# Designing a minibinder against a nucleoside-diphosphate sugar epimerase

The target is a nucleoside-diphosphate sugar epimerase from Actinomycetes.

Target sequence: MILVTGATGRVGGQAVAQAHWAGLPVRALVRDPARADFPEGVEAVRGDLADPATLGPAFAGVSAVFLVWPLPTADTAPAVLDAAHAGGVRRIAYVSAWGASDDPEEEPEGILGFHTAIERLLRASPLEWTLLRAGGFAANTLHWADQIRAGDVVHAPYGEAGRSLIHEADVAAVGLRALTHEGHAGATYHLTGPEVLTQAEQVRTIGEALGRDIRFEESPPEVAREAYVAAGLPPSFADGILAAHAELVKHPEPVTETVAEVTGHKARTFAQWARDHRTDFGG

Starting binder: RRRRSRRDEEEDEELIRSLLDFLLRWVENNADDYDGEEYEYLKEMVEEAKDRPHGDLEKVIQILFFFLSNNHGLPAYPIDKFFKKVVDR

The predicted pose of the binder on its target:
């Protein structure tokens, strides 16, 4: 039995669907099973990662966990991992992030701090762990969805910023492979999509999936900054967002072959992701 | 953690208030568009943070970036690296 946490999210939902379709026994952890919408035959079990005392029934008969962490801190992670081990869980595949730190002297701070903290807990645990350090998700392009639903133009800074966006289905596929086959214990996998696309190319590709000619019109960075500040972001945060995108113009995200190496299949393209998510853009 | 001046503490408290106000407004404006447990966790954490002492800037920043990274297409690693330098870590 595989337990999937964060099962209502993009990666967790893919893990549930793929395990079910493959005929693997799968259970979905949800806070409200009455609101769950999973394929027939998938068991939805009540539990809350913010309250580890709720998790005992969820781990019953579970040998492997596809762990998606839905909280911004690792505060309950020690108790969650202890409950999993006490319940008989042997293997965990953890959805981490590309920038999580290997440096034992670096404090686990910032938005990646909880990932670094959970990775350390897993490494010190008696569990067989595999770390899935995902790069940027293709779903990140959904921040353009309002503009795309409203018209055929996307306004954004840094049209030449290059990203190797990963399909959430490939993160799920790697994690399920690690849970169902030997040889993955102690591995750290760096996962990307199969290609670098600029932001302008991403917008065009979404347009192609919708049968529309959607134009990318580059905003000056100072205009984008003013828009972020008008939306309520402090100036220092707006500057951080712009600096991060400017960096991707100079140094596009890398491409790894890890999805193909682990699963035996090429990573899904951004074009495929856009087709899979047409309805999210109004298609 | 180095000792901070009174002015630094006042600036941190103002930043915390600004970030919490942004998160609360965003939650209110987008409540109908979100339907996942991640959104419900975010809402609960923002509500809880309102009652904490304003000196917990790191947790408020973590909540904000957790949210923005998962929902607004931010390149989390470069942003995280940048903000570690800004908050003197």
């Amino acid at each position: 039995m595989i337990l999937v946490t964060g099962a209502t999210g993009r990666v967790g939902g893919q893990a549930v669907a793929q395990a079910h379709w493959a005929g693997l026994p799968v259970r979905a952890l949800v806070r409200d099973p009455a609101r769950a919408d999973f394929p027939e035959g998938v068991e939805a079990v009540r539990g809350d990662l913010a309250d580890p005392a709720t998790l005992g029934p969820a781990f019953a008969g579970v040998s492997a966990v596809f762990l998606v962490w839905p909280l911004p801190t690792a505060d309950t992670a020690p108790a969650v991992l202890d409950a999993a081990h006490a319940g008989g869980v042997r293997r965990i595949a953890y959805v981490s992030a590309w920038g999580a730190s290997d440096d034992p002297e670096e404090e686990p701070e910032g938005i990646l701090g909880f990932h670094t903290a959970i990775e350390r807990l897993l490494r010190a645990s008696p569990l067989e762990w595999t770390l899935l350090r995902a790069g940027g998700f293709a779903a990140n392009t959904l921040h353009w969805a309002d503009q795309i639903r409203a018209g055929d133009v996307v306004h954004a800074p840094y049209g030449e910023a290059g990203r190797s966006l990963i399909h959430e289905a490939d993160v799920a596929a790697v994690g399920l492979r690690a849970l169902t086959h030997e040889g993955h214990a102690g591995a750290t996998y760096h996962l990307t999509g199969p290609e670098v696309l600029t932001q302008a190319e991403q917008v065009r590709t979404i347009g192609e999936a919708l049968g529309r000619d959607i134009r990318f019109e580059e905003s000056p960075p100072e205009v984008a900054r003013e828009a972020y500040v008008a939306a309520g972001l402090p100036p220092s945060f707006a500057d951080g967002i712009l600096a991060a995108h400017a960096e991707l113009v100079k140094h596009p995200e890398p491409v790894t072959e890890t999805v193909a190496e682990v699963t035996g299949h090429k990573a899904r393209t951004f074009a495929q992701w856009a087709r899979d998510h047409r309805t999210d853009f109004g298609g | 953690r180095r000792r901070r001046s009174r002015r630094d503490e006042e600036e941190d408290e103002e930043l915390i208030r600004s970030l919490l106000d942004f998160l609360l407004r965003w939650v209110e404006n987008n409540a109908d568009d979100y339907d996942g447990e991640e959104y419900e966790y975010l809402k609960e954490m923002v509500e809880e943070a309102k009652d904490r002492p304003h000196g917990d800037l790191e947790k408020v920043i973590q909540i904000l970036f957790f949210f923005l990274s998962n929902n607004h297409g931010l390149p989390a690693y470069p942003i995280d690296k940048f903000f570690k330098k800004v908050v003197d870590r």

Every structure and binding outcome here is a prediction, and nothing has been measured.

## Trial 1: E44Y, G73Y

Binder E44 forms a salt bridge with target R31, and the G73 backbone hydrogen-bonds to target R163. Can both positions take tyrosine?

The variant ranks far lower than the start, which remains the incumbent. It cannot be placed reliably on the target, perhaps because it loses a charge pair or a flexible loop glycine.

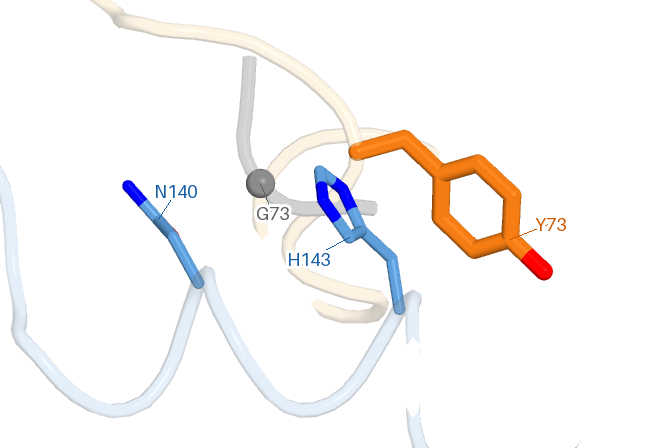
G73Y near target N140 and H143, with the old residue gray, the new one orange and target residues blue. Dashes in these pictures mark polar contacts in a single prediction; the description keeps to bonds found in a majority of the models.

## Trial 2: S69Q, R89Y

S69 in helix 3 grazes target I111 and N140, while terminal R89 has no lasting contact. What do glutamine and tyrosine bring?

The rank hardly moves, and neither is kept. Q69 also reaches target A97 and H115, but all its contacts are faint.

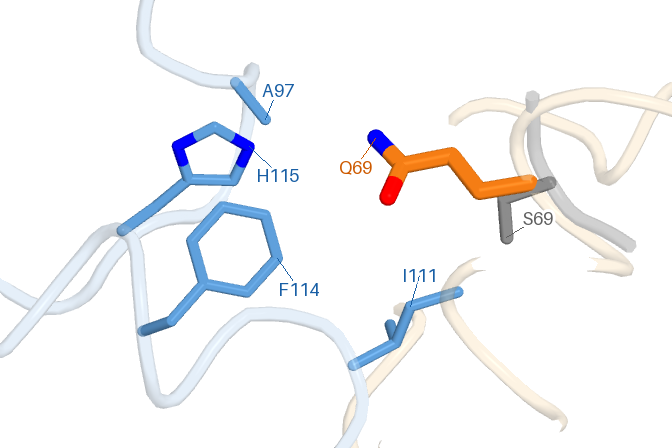
S69Q beside target A97, I111, F114 and H115.

## Trial 3: K59E, G73N, F82L

K59 brushes target D75, G73 bonds to target R163, and F82 in helix 4 rests on target D239 and G240. What if all three change?

Predicted binding is about the same, so the incumbent stays. N73 adds hydrogen bonds to target Q202 and H245, and L82 lies on target F237 and G240. Glycine is apparently not essential at 73.

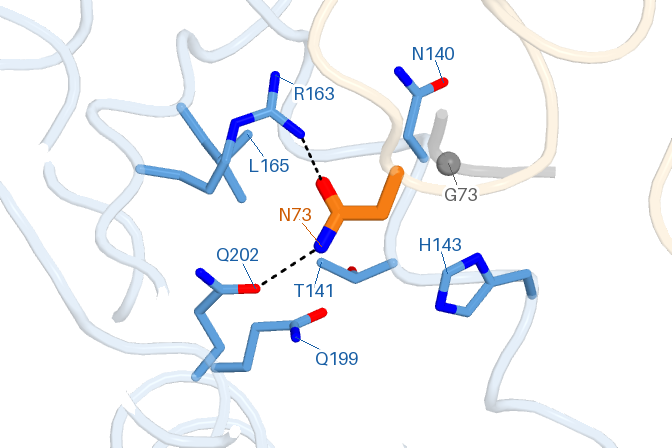
G73N among target N140, H143, R163 and Q202.

## Trial 4: F22Y, S69Y, N71W

F22 in helix 1 covers target A231, G232 and L233, S69 grazes target I111, and N71 has no stable partner. How do three aromatic replacements fare?

This design is predicted to bind better and becomes the incumbent. Y22 keeps the same neighbors, Y69 packs against target A97, I111 and L112, and W71 skims target H143. Added nonpolar contact at 69 is a plausible cause, though no mutation is tested alone.

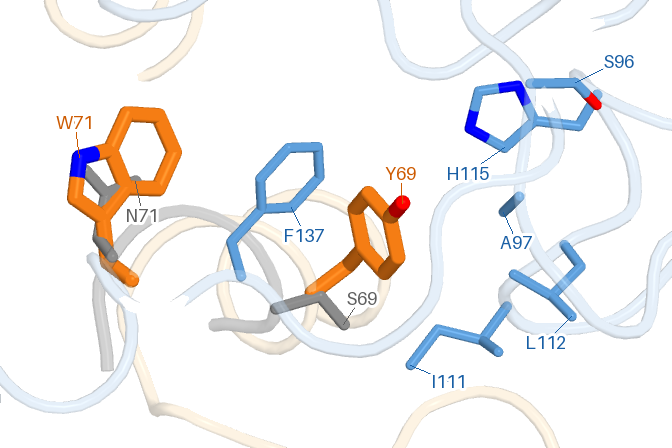
S69Y and N71W with target A97, I111, L112 and H115.

## Trial 5: E37R, Q62R

E37 in helix 2 sits against target V30 and R31, hydrogen-bonding to the latter's backbone. Q62 lightly meets target P72 and T73. Does arginine suit these sites?

The pair ranks far lower and is dropped, with no dependable placement. Positive charge beside target R31 may be repelled.

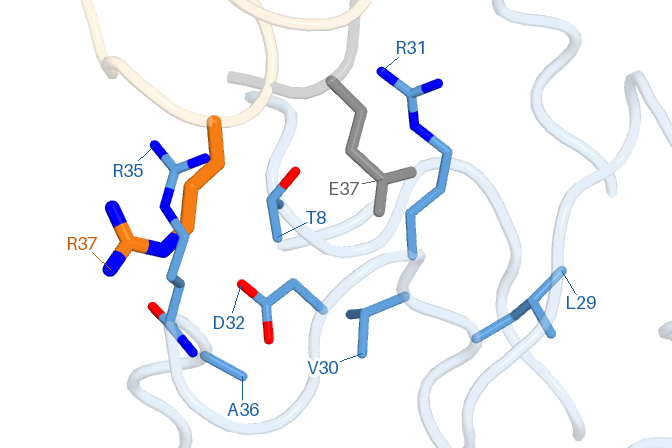
E37R, laid onto the earlier design's pose, near target T8, V30, R31 and R35.

## Trial 6: R25Q, E40H, F66W, L68D

F66 in helix 3 nestles against target P70, L71, P72 and F114. R25, E40 and L68 only graze the target, L68 at I241. What follows from replacing all four?

Predicted binding is far worse, and the incumbent stands. No convincing complex emerges. Tryptophan may crowd the site, or aspartate may bury a charge.

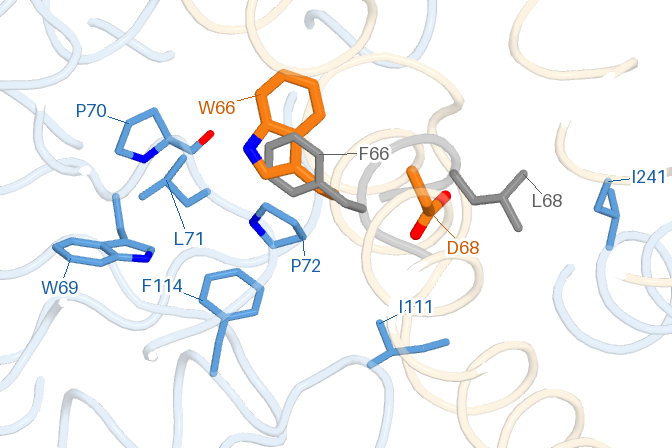
F66W and L68D with target P70, L71, P72, F114 and I241.

## Trial 7: L64F, H72M

In helix 3, L64 leans on target F237 and H72 on target Y228. How do phenylalanine and methionine compare?

They rank higher, and both carry forward. F64 spans target L233 and F237, while M72 makes only light contacts. Elsewhere, K81 gains a salt bridge with target E247. The larger ring may cover the hydrophobic patch more fully.

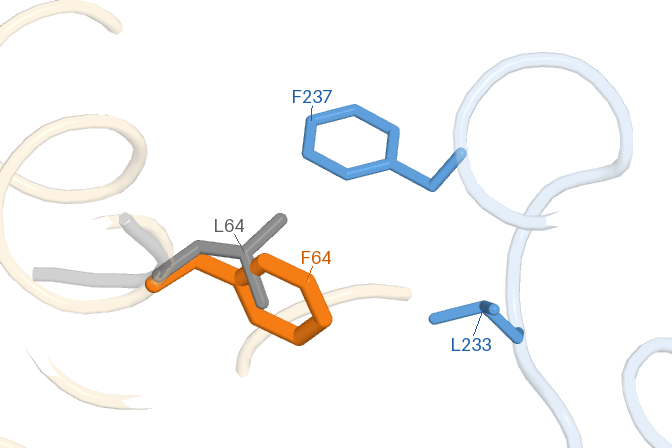
L64F beside target L233 and F237.

## Trial 8: Q62M, F83Y

Q62 now rests on target T73, and F83 in helix 4 on target I111, F237, G240 and I241. What happens when the first loses polarity and the second gains it?

The result is predicted to bind better and takes over as incumbent. M62 settles against target P72, G110, I111 and F114, and Y83 shifts to target E109 and G110. Flexible, nonpolar methionine probably suits its surroundings, but either mutation could be responsible.

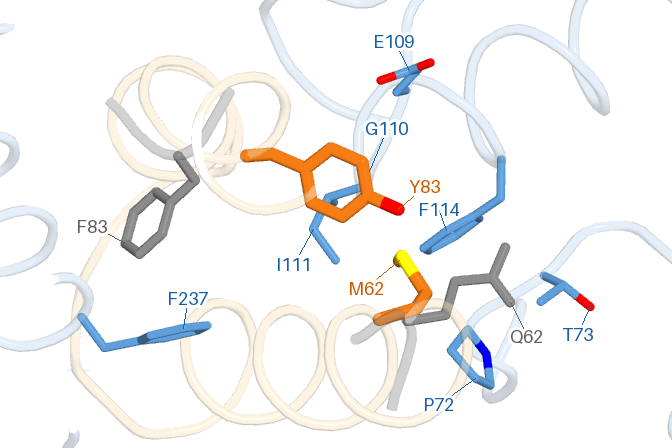
F83Y and Q62M with target P72, E109, G110, I111 and F114.

## Trial 9: E44R, Y69Q, K81P, F82M

E44 and K81 pair with target R31 and E247, respectively. Y69 contacts target I111 and H115, and F82 target F237 and G240. How does the design respond to these replacements?

It ranks far lower, has no reliable position on the target, and is discarded. Losing the charge pairs probably hurts, and proline may distort helix 4.

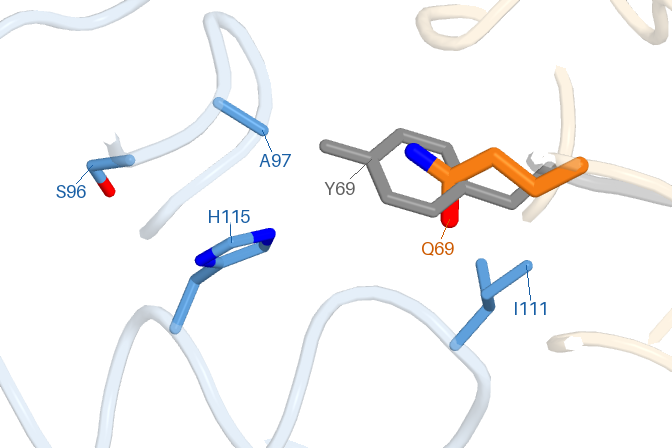
Y69Q near target S96, A97, I111 and H115.

## Trial 10: N30H, D32E, D33Y, G36P

Late in helix 1, D33 pairs with target R149 but lies near the like-charged target D146. N30 and D32 lack lasting contacts, and G36 skims target T8. What does remodeling this stretch do?

Predicted binding improves, and all four mutations join the incumbent. Y33 lies across target L142, A145, D146 and R149, hydrogen-bonding to D146, while E32 takes over the salt bridge. Unchanged D35 gains hydrogen bonds to target T8 and G9. Together, the changes may relieve repulsion while adding packing.

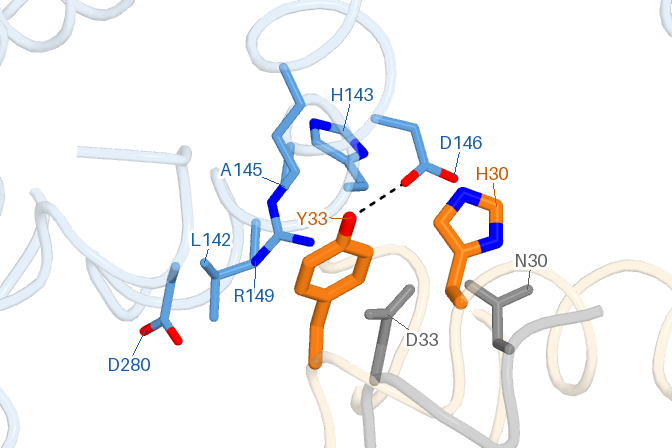
D33Y and N30H with target L142, H143, A145, D146 and R149.

## Trial 11: E40D, I79L, V86I

E40 brushes target R31 and R35, I79 brushes target I111 and A244, and V86 rests on target F237. Do conservative swaps matter here?

The variant ranks lower and is set aside. D40 forms a salt bridge with target R35, L79 meets target I111, and I86 stays on target F237. Binder Y77 loses its packing against target L112, but the contacts offer no clear explanation.

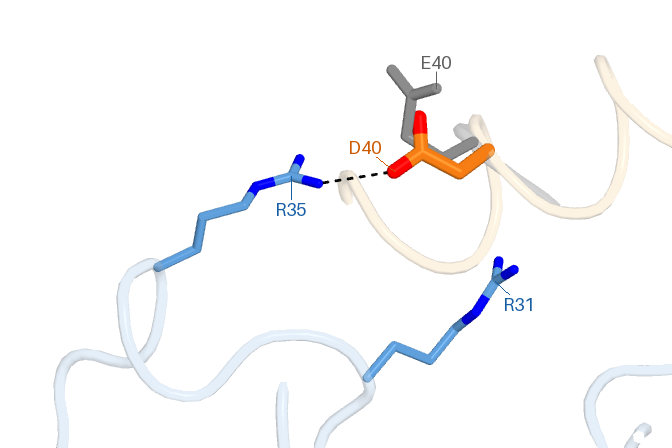
E40D beside target R31 and R35.

## Trial 12: I16A, E40D, I61V

Neither I16 nor I61 consistently touches the target. What if both shrink along with E40, which lies near target R35?

This combination is predicted to bind worse, leaving the incumbent in place. D40 again pairs with target R35, and V61 reaches target F237. The smaller hydrophobic side chains may weaken the binder's own core.

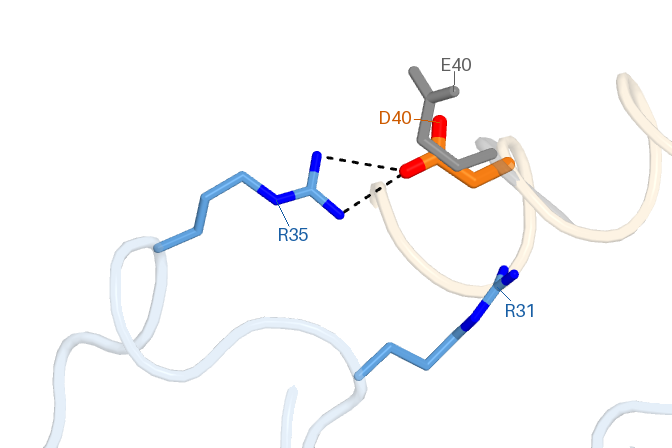
E40D with target R31 and R35.

## Trial 13: E40D, V46S, Y77R

Y77 in helix 4 lies on target L112, V46 has no regular target partner, and E40 still grazes target R35. How does E40D do in this company?

The rank is essentially unchanged, and nothing is adopted. R77 only skims the target, and the D40 salt bridge returns. That bridge has yet to accompany an improvement, so it probably adds little.

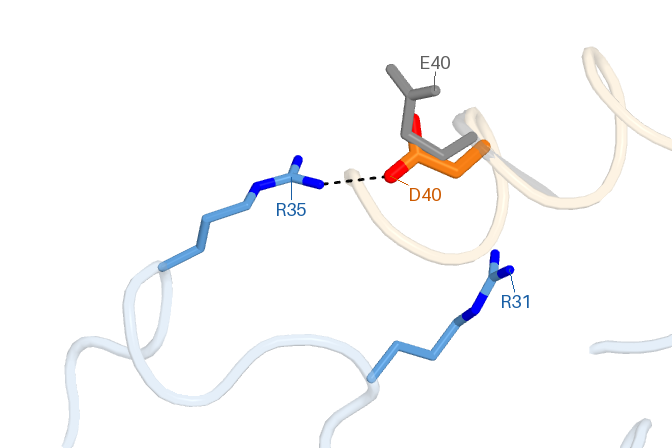
E40D near target R31 and R35.

## Trial 14: Y22I, D35S, E37Q

Y22 covers target A231 and L233, loop residue D35 bonds to target T8 and G9, and E37 bonds to target R31. What comes of exchanging the ring and both acids?

The design falls far lower in rank and is rejected, with no trustworthy bound arrangement. The carboxylates may be important hydrogen-bond acceptors, although losing the ring could also matter.

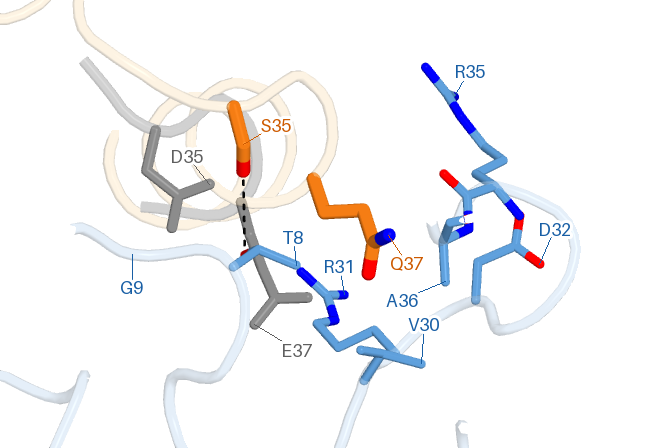
E37Q and D35S with target T8, G9, V30 and R31.

## Trial 15: D8E, F82L

D8 has no persistent contact, whereas F82 lies against target S236, F237 and G240. What do glutamate and leucine change?

Predicted binding worsens, so the incumbent holds. E8 stays free of the target, and L82 lacks the contact with target S236, suggesting that leucine covers less surface.

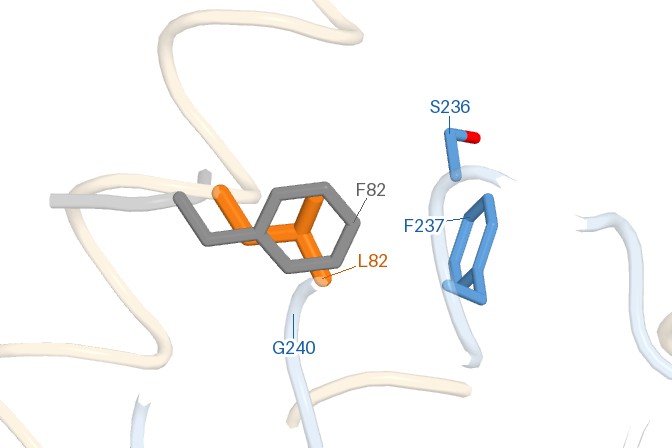
F82L beside target S236, F237 and G240.

## Trial 16: R3E, Y22F, K59E, V86I

R3 and K59 have no stable target partners, Y22 sits on target A231 and L233, and V86 on target F237. How do two charge reversals and two subtle swaps add up?

They rank lower and are not kept. F22 and I86 retain their predecessors' contacts, while Y77 slips off target L112. V86I also appears in trial 11, but the cause remains unresolved.

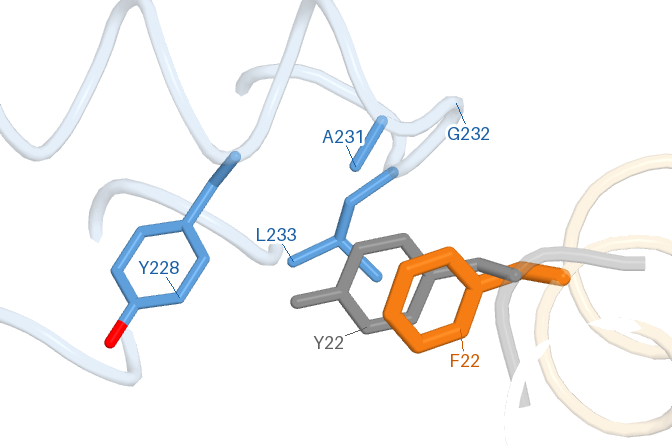
Y22F with target Y228, A231, G232 and L233.

## Trial 17: N29E, F82L

N29 grazes target D146, and F82 covers target S236, F237 and G240. What happens with an acid at 29 and leucine at 82?

The variant is predicted to bind worse and is dropped. E29 brings a like charge near target D146, and L82 again misses target S236. Phenylalanine seems preferable in this incumbent, although the neutral trial 3 suggests that context matters.

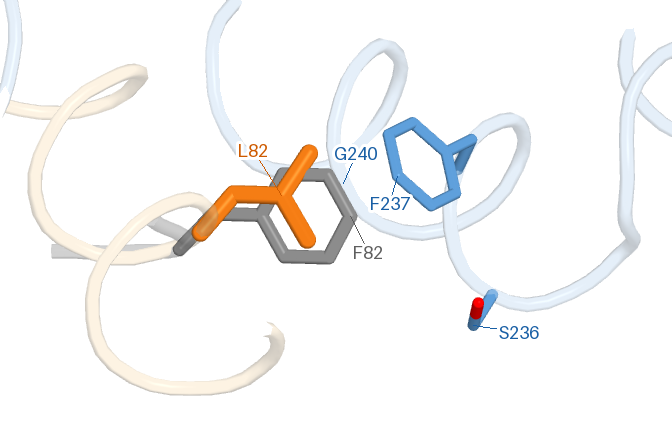
F82L near target S236, F237 and G240.

## The resulting design

The best design carries F22Y, N30H, D32E, D33Y, G36P, Q62M, L64F, S69Y, N71W, H72M and F83Y. It ranks far higher than the start, and its interface is predicted with confidence.

Final binder: RRRRSRRDEEEDEELIRSLLDYLLRWVENHAEYYDPEEYEYLKEMVEEAKDRPHGDLEKVIMIFFFFLYNWMGLPAYPIDKFYKKVVDR

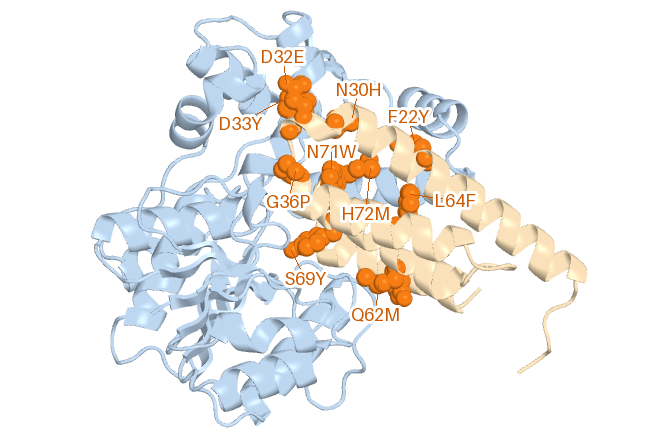
The whole final complex, with the target pale blue, the binder pale orange and side chains that differ from the start as orange spheres.

## What this target wants from a binder

The predictions favor large nonpolar side chains on the target's hydrophobic surfaces. Binder Y22, F64, F65 and F82 cover the target region from A231 to G240, while binder M62, F66 and Y69 cover the region around target P72, I111 and F114. Tyrosines at binder 33 and 41 combine packing with hydrogen bonds to target D146 and D48.

Around that packing, the predictions favor acids at binder 32, 35, 37 and 44, facing target R149, T8, G9 and R31, and lysine at 81 opposite target E247.

They disfavor combinations that reverse or remove these charges, put proline at 81, enlarge F66 while placing an acid at 68, or trim hydrophobic side chains at 16 and 61. Because every trial combines mutations, each single-position preference remains an inference.